The starting design is a nanobody that sits against a largely helical, acidic patch of its target, a DUF1492 domain-containing protein. All the structures and binding outcomes here are computed, and none has been measured.

The target sequence: MTTKEYLGQISRLNRMINNKLTEIAQLKDMAASISAPQNGERVQTTPNFDKIGTKYAKIDEMERKIDGMVDELVDKKEKIIQQIDSMEDENTYNILFARYIEKKTFEVIATEMKYSWRQVVRLHGTALKQFEKKYGEVYLNQ

The starting nanobody: QVQLQESGGGLVQPGGSLRLSCAASGTLADIFTIGWYRQAPGKERELVASINIFGTTYYAESVEGRFTISRDNVKNTLYLQMNSLKPEDTAMYYCRDRRSGSWGQGTQVTVSS

Co-folded model of the target and the binder:
Amino acid sequence: MTTKEYLGQISRLNRMINNKLTEIAQLKDMAASISAPQNGERVQTTPNFDKIGTKYAKIDEMERKIDGMVDELVDKKEKIIQQIDSMEDENTYNILFARYIEKKTFEVIATEMKYSWRQVVRLHGTALKQFEKKYGEVYLNQ
Amino acid sequence: QVQLQESGGGLVQPGGSLRLSCAASGTLADIFTIGWYRQAPGKERELVASINIFGTTYYAESVEGRFTISRDNVKNTLYLQMNSLKPEDTAMYYCRDRRSGSWGQGTQVTVSS
Repeated sequence: MTTKEYLGQISRLNRMINNKLTEIAQLKDMAASISAPQNGERVQTTPNFDKIGTKYAKIDEMERKIDGMVDELVDKKEKIIQQIDSMEDENTYNILFARYIEKKTFEVIATEMKYSWRQVVRLHGTALKQFEKKYGEVYLNQ
Repeated sequence: QVQLQESGGGLVQPGGSLRLSCAASGTLADIFTIGWYRQAPGKERELVASINIFGTTYYAESVEGRFTISRDNVKNTLYLQMNSLKPEDTAMYYCRDRRSGSWGQGTQVTVSS
């Protein structure tokens, strides 16, 4: 993938994490809605599974699996952010951070950095080349 | 805005050690990435080390293995431990919020016999 596509993964990973966090919230709502039996429910003679206990165990298993998926997505996102943090050129760092982490437009970046829009576009191209020189081996052959 | 104040500089012999401090007026953990920079006479400021909110560190090649950045959120202070100091480490040292921090007065480190 290209350098721009690699850095653009931060936005995609954010959406995937948010989707998984929504799934966890839905599972917690399901667990909270499970009703206890009303009347002497603990007099059942079968020793296997309480239908309520089996349902709680299934929801808990699903939550743990989704938690693991979230951890993996967060780790991938943090790795890309750490690579941006390692850029020594201050213009490169600030442009990549503003563009790919803060998701700002070139117009907003130009105003904040006190450059013209055209200068920001040029500096962005230079920033991508510098990032590719340092980290291109991680993603260019994929 | 969190204000950062440098201290701990001084004169040290080659091979010696110094520990720089960076005290914050606000909550240090609110800064996404904090950097230590240095500027030698006649040279541009350069990033020496940084630490982000995840605790991940970066070191310039010239100081890797000799310098250690650390954060104490209880004392609200950032540290730069500088070991095996060389004459070329002589510079004014600054700590700064990397995204938006202004430059302070810095703290002078001088490595001389």

From the binder's CDR1 loop, F32 rests against target I81 and F97, while T33 hydrogen-bonds to target D85. In CDR2, N52 also bonds to D85, F54 lies against target E78, T56 bonds to target Q82, and Y58 meets target S86 and E88. CDR3 brings R98 and R99, which form salt bridges with target E90 and E102, respectively. The binder's framework reaches E90 too, through Y37 and R96. Each variant is made from the best design so far, the working design, and compared with it. Mutations are always in the binder.

The first variant is R98A, in CDR3, and its predicted affinity falls far below the working design's. Besides pairing with target E90, the arginine hydrogen-bonds to the backbone of target D85 and M87 and leans on target Y93. Alanine has neither the reach nor the charge for this, and the variant has no reliable placement on the target.

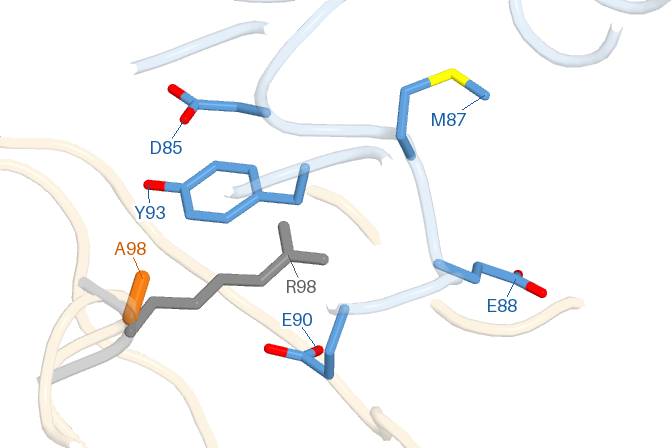
R98A overlaid on the earlier design's pose near target D85, M87, E90 and Y93, with the old side chain in gray, the new one in orange and target residues in blue. These views use one predicted model apiece and draw its polar contacts as dashes; some don't hold up in repeat predictions, and the text doesn't count them.

With F32V, Y58T and R98I, one mutation in each loop, the binder is expected to bind much less tightly. Smaller side chains replace the rings that meet target I81, F97, S86 and E88, and isoleucine cannot supply the arginine's polar bonds. No clear binding arrangement emerges. Losing R98 might be enough to explain this, but the mutations are not tested apart here.

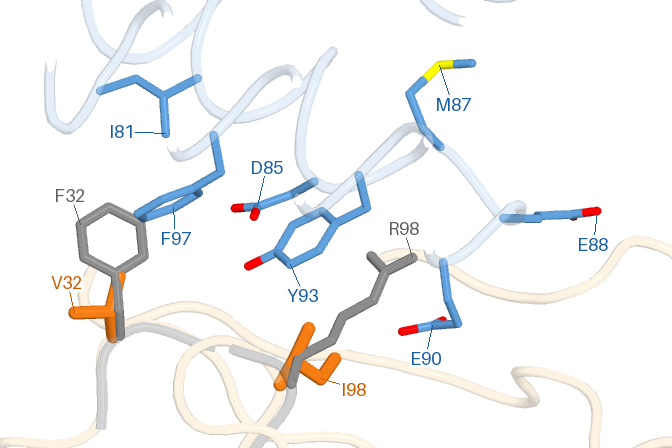
R98I and F32V overlaid on the earlier design's pose, with target I81, D85, E90, Y93 and F97.

If T33N, T56N and S100R go in together, the result is predicted to roughly match the working design. Binder N33 keeps the hydrogen bond to target D85 and adds contact with target Y93. Binder N56 stays against target Q82 but loses its hydrogen bond. In CDR3, where S100 has no lasting contact, the new arginine only grazes target E102. The starting design stays.

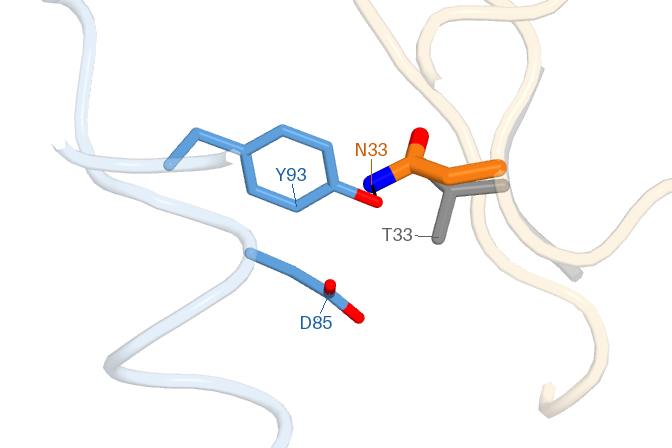
T33N beside target D85 and Y93.

In the variant with T33N alone, the binder's modelled hold on the target is essentially unchanged. Asparagine again bonds to target D85 and touches Y93, while the neighboring binder residue F32 loses contact with target I81. Either small polar side chain seems able to serve the aspartate, and threonine is kept.

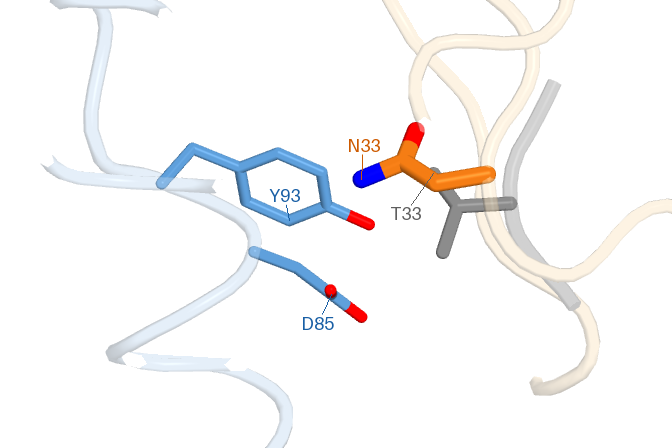
The single mutation T33N, with target D85 and Y93.

Next comes T33F, for which computed affinity is lower than the working design's. Phenylalanine has no hydroxyl or amide to offer target D85, and the variant's position on the target is uncertain. Given the asparagine result, this site probably suits a modestly sized hydrogen-bond donor better than a bulky nonpolar ring.

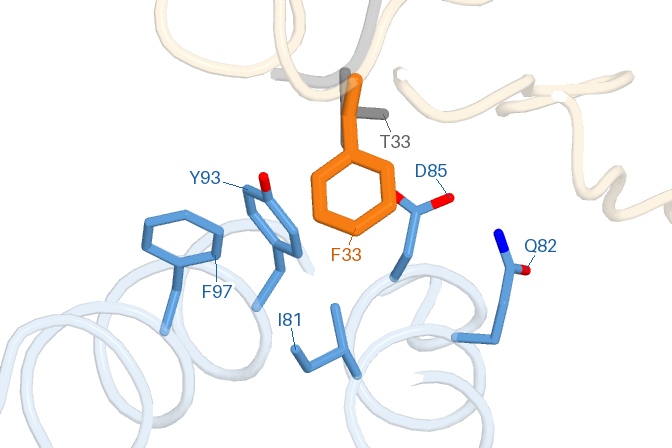
T33F among target I81, Q82, D85, Y93 and F97.

With R98M, the binder is expected to bind far less tightly. Methionine is long and flexible, a fair imitation of arginine's stalk, but it lacks the charged tip that engages target E90 and the backbone of D85 and M87. The complex cannot be modelled with confidence, which suggests that length alone is not enough.

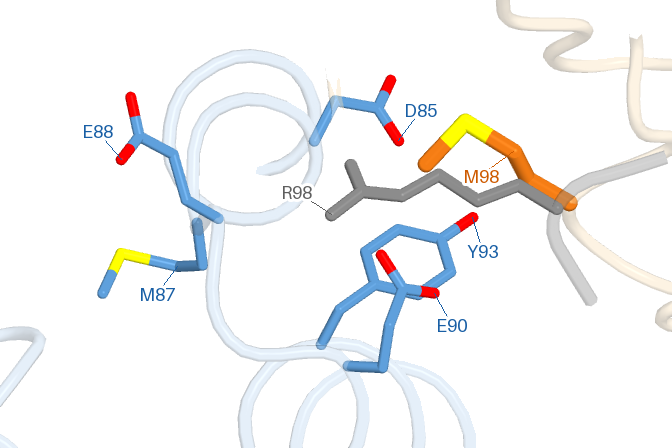
R98M superimposed on the earlier design's pose, with target D85, M87, E90 and Y93.

If the mutation is R98Y instead, the working design remains the better predicted binder by a wide margin. Tyrosine could in principle lie against target Y93 and donate a hydrogen bond, yet no dependable pose appears. Small, flexible and aromatic replacements have now all fallen well short. The likely reason is that arginine's guanidinium group can answer the charge of target E90 and bond to the nearby backbone at once.

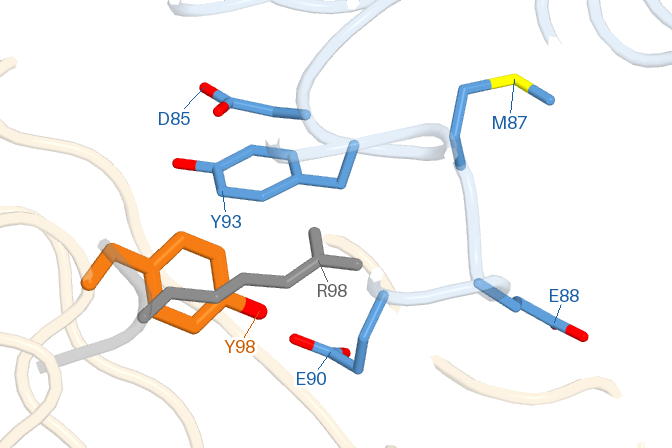
R98Y superimposed on the earlier design's pose, with target D85, M87, E90 and Y93.

In the F54D variant, the binder's computed hold is much weaker. The original CDR2 ring lies against target E78, and the variant has no trustworthy placement. Aspartate removes a broad nonpolar surface and would bring a negative charge close to that glutamate, so lost packing and repulsion are both plausible causes.

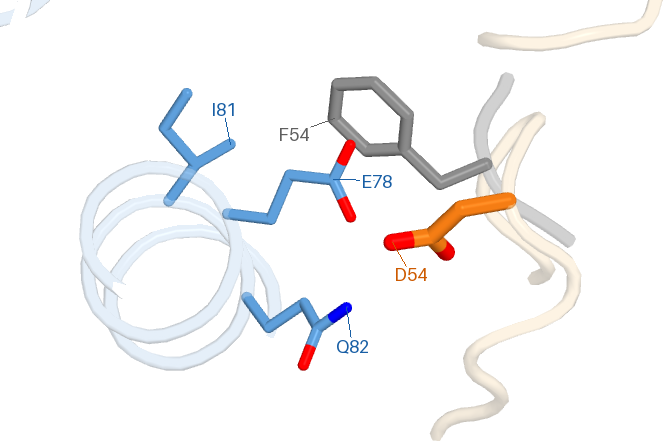
F54D laid over the earlier design's pose, next to target E78, I81 and Q82.

For the combination F32L, Y58K and R99G, predicted affinity drops relative to the working design. Binder R99 normally lies along target Y93 and F97, hydrogen-bonds to N94 and pairs with E102, although it also sits near the target's positive K104. Glycine gives up that whole side chain, while the other mutations remove the rings facing target I81 and E88. With no firm pose to inspect, the blame cannot be divided.

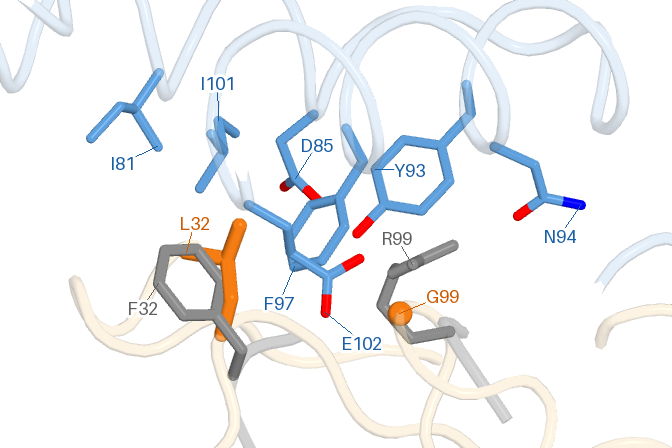
R99G and F32L, with target I81, Y93, N94, F97 and E102.

With F32V by itself, the binder is expected to bind less tightly. Phenylalanine reaches target I81 and F97, a hydrophobic spot among the acidic residues, whereas valine makes no consistent contact. It appears too short to cross the gap.

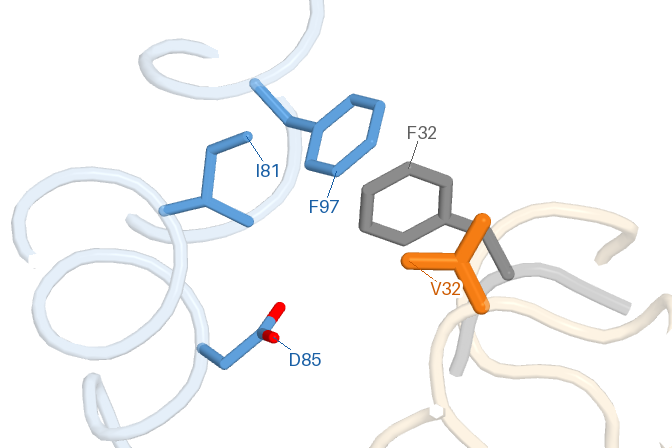
F32V near target I81, D85 and F97.

If T56N goes in alone, the variant is predicted to outperform the working design. Threonine both touches and hydrogen-bonds to target Q82, and asparagine keeps only the packing, so the contacts do not explain the gain. The same mutation brought no net benefit earlier alongside T33N and S100R. This time T56N is carried forward into the working design.

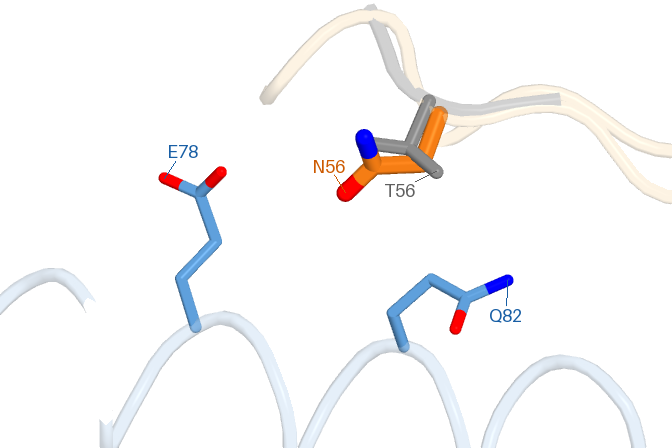
T56N beside target E78 and Q82.

In the S50Y variant, the binder's modelled grip is weaker than that of the new working design. The CDR2 serine only brushes target D85, while tyrosine presses against it and hydrogen-bonds to the backbone of D85 and S86. Meanwhile, binder Y58 loses its packing against target S86. The larger residue may cost its neighbor more than it gains, and the mutation is set aside.

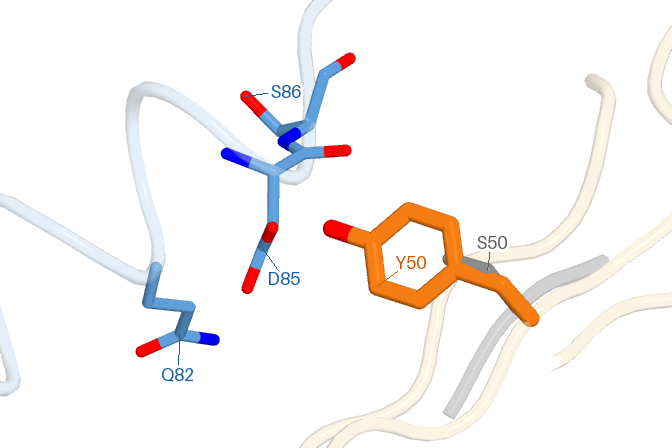
S50Y with target Q82, D85 and S86.

When F32H, S50Y and S100L are combined, predicted affinity rises above the working design's. Histidine keeps a ring against target F97 and trades the I81 contact for a hydrogen bond to D85. Tyrosine again bonds to the backbone of target D85 and S86. Leucine settles against target N94, E112 and M113, where serine had no stable partner.

Nearby binder residues adjust too. R98 gains a backbone hydrogen bond to target N94, R99 adds contact with target A98 and a salt bridge to E112, and Y58 loses its hydrogen bond to target E88. Since S50Y alone is unfavorable, the benefit presumably depends on one or both of its companions. All three mutations join N56 in the working design.

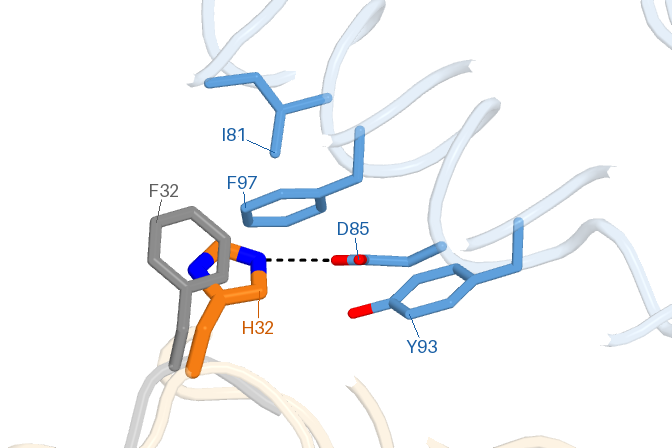
F32H among target I81, D85, Y93 and F97.

With Y50I, N52Q and R99S, the binder is expected to bind much more loosely. Isoleucine lacks the hydroxyl that tyrosine offers the target backbone, and glutamine lengthens a side chain that already reaches target D85. Serine cannot replace the arginine's salt bridges to target E102 and E112. The variant finds no convincing pose, and any of these changes could contribute.

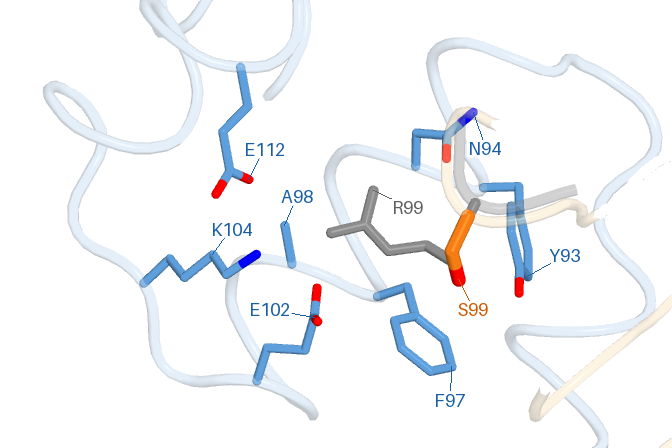
R99S with target Y93, N94, F97, E102, K104 and E112.

If T33D is made along with the reversions Y50S and L100S, the working design is predicted to remain by far the better binder. Binder T33 now hydrogen-bonds to target D85 and Y93, so aspartate there would set one acid against another. The reversions remove the tyrosine at target D85 and S86 and the leucine at target N94, E112 and M113. The binding arrangement is uncertain, and repulsion cannot be separated from lost contact.

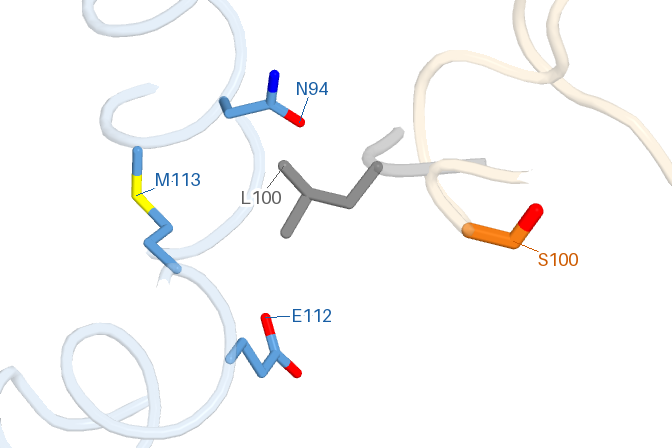
L100S overlaid on the earlier design's pose, with target N94, E112 and M113.

In the variant carrying N56Y, R98Y and L100Q, the computed hold on the target is far weaker. A large ring replaces the asparagine that by now both touches and hydrogen-bonds to target Q82, and a polar amide replaces the leucine beside target M113. No reliable complex results. R98Y was very damaging alone, making it the leading suspect, though the others may add to the loss.

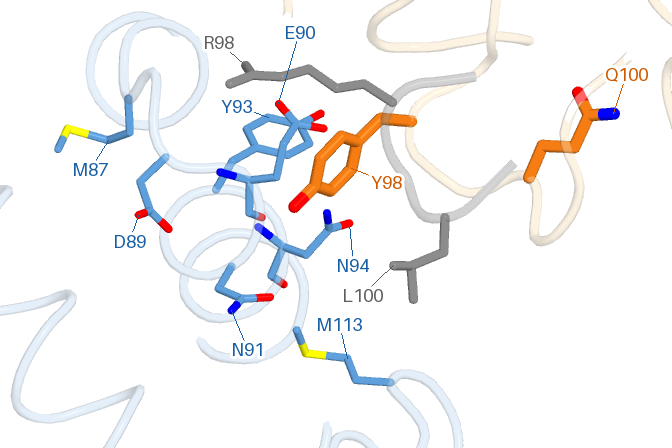
R98Y and L100Q overlaid on the earlier design's pose, with target M87, E90, Y93, N94 and M113.

For N56T, which restores the original residue, predicted affinity improves on the working design. Threonine keeps the hydrogen bond to target Q82 without asparagine's packing, and binder N52 gains its own bond to Q82, which may account for the benefit. The opposite swap was favored before positions 32, 50 and 100 changed, so the preference here seems to depend on the rest of the interface. N56T is kept.

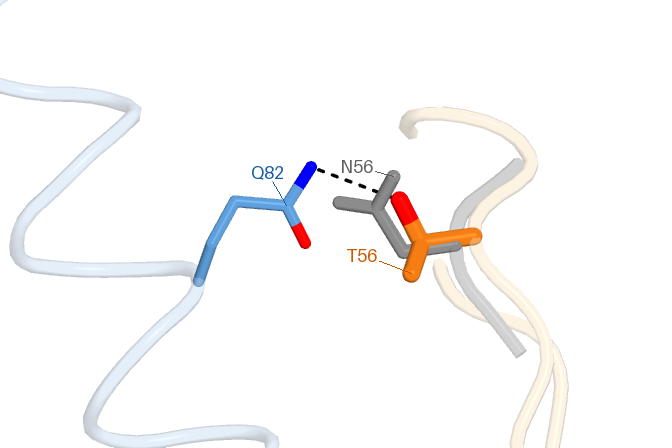
N56T beside target Q82.

That variant is the best design overall. It differs from the start by F32H, S50Y and S100L, is predicted to bind far better, and has a confidently modelled interface.

The final sequence: QVQLQESGGGLVQPGGSLRLSCAASGTLADIHTIGWYRQAPGKERELVAYINIFGTTYYAESVEGRFTISRDNVKNTLYLQMNSLKPEDTAMYYCRDRRLGSWGQGTQVTVSS

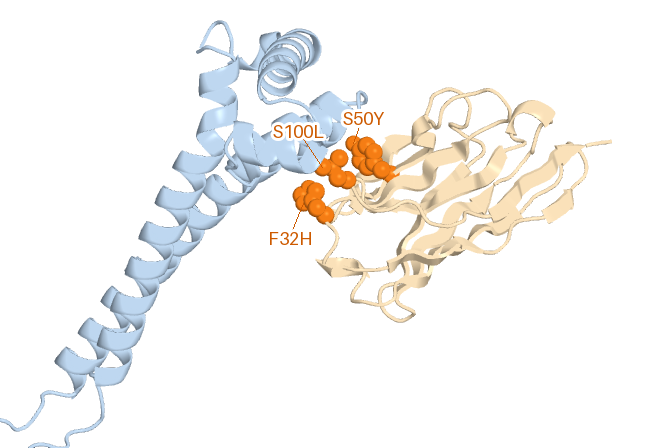
The whole final complex, with the target in pale blue, the binder in pale orange and the side chains changed by F32H, S50Y and S100L as orange spheres.

Against this target, the predictions favor well-placed positive charge in CDR3. The clearest case is arginine at binder position 98, which joins target E90, Y93 and the nearby backbone, and for which no tested replacement comes close. Arginine at 99, facing target E102 and E112, also looks worth keeping, although it is only ever changed alongside other residues.

Around target D85 and Q82, the predictions favor hydrogen-bonding side chains on the binder: threonine or asparagine at 33, the original asparagine at 52, and threonine at 56 in the final setting. They also favor rings at binder positions 54, against target E78, I81 and Q82, and 32, against target F97. Histidine at 32, tyrosine at 50 and leucine at 100 are supported as a set, which extends the interface toward target E112 and M113. Binder Y37 and Y58 continue to meet target E90 and E88.

The changes to avoid are replacing R98, shrinking position 32 to valine, putting a bulky nonpolar ring at 33, adding Y50 on its own, and pointing acidic side chains at this already acidic surface.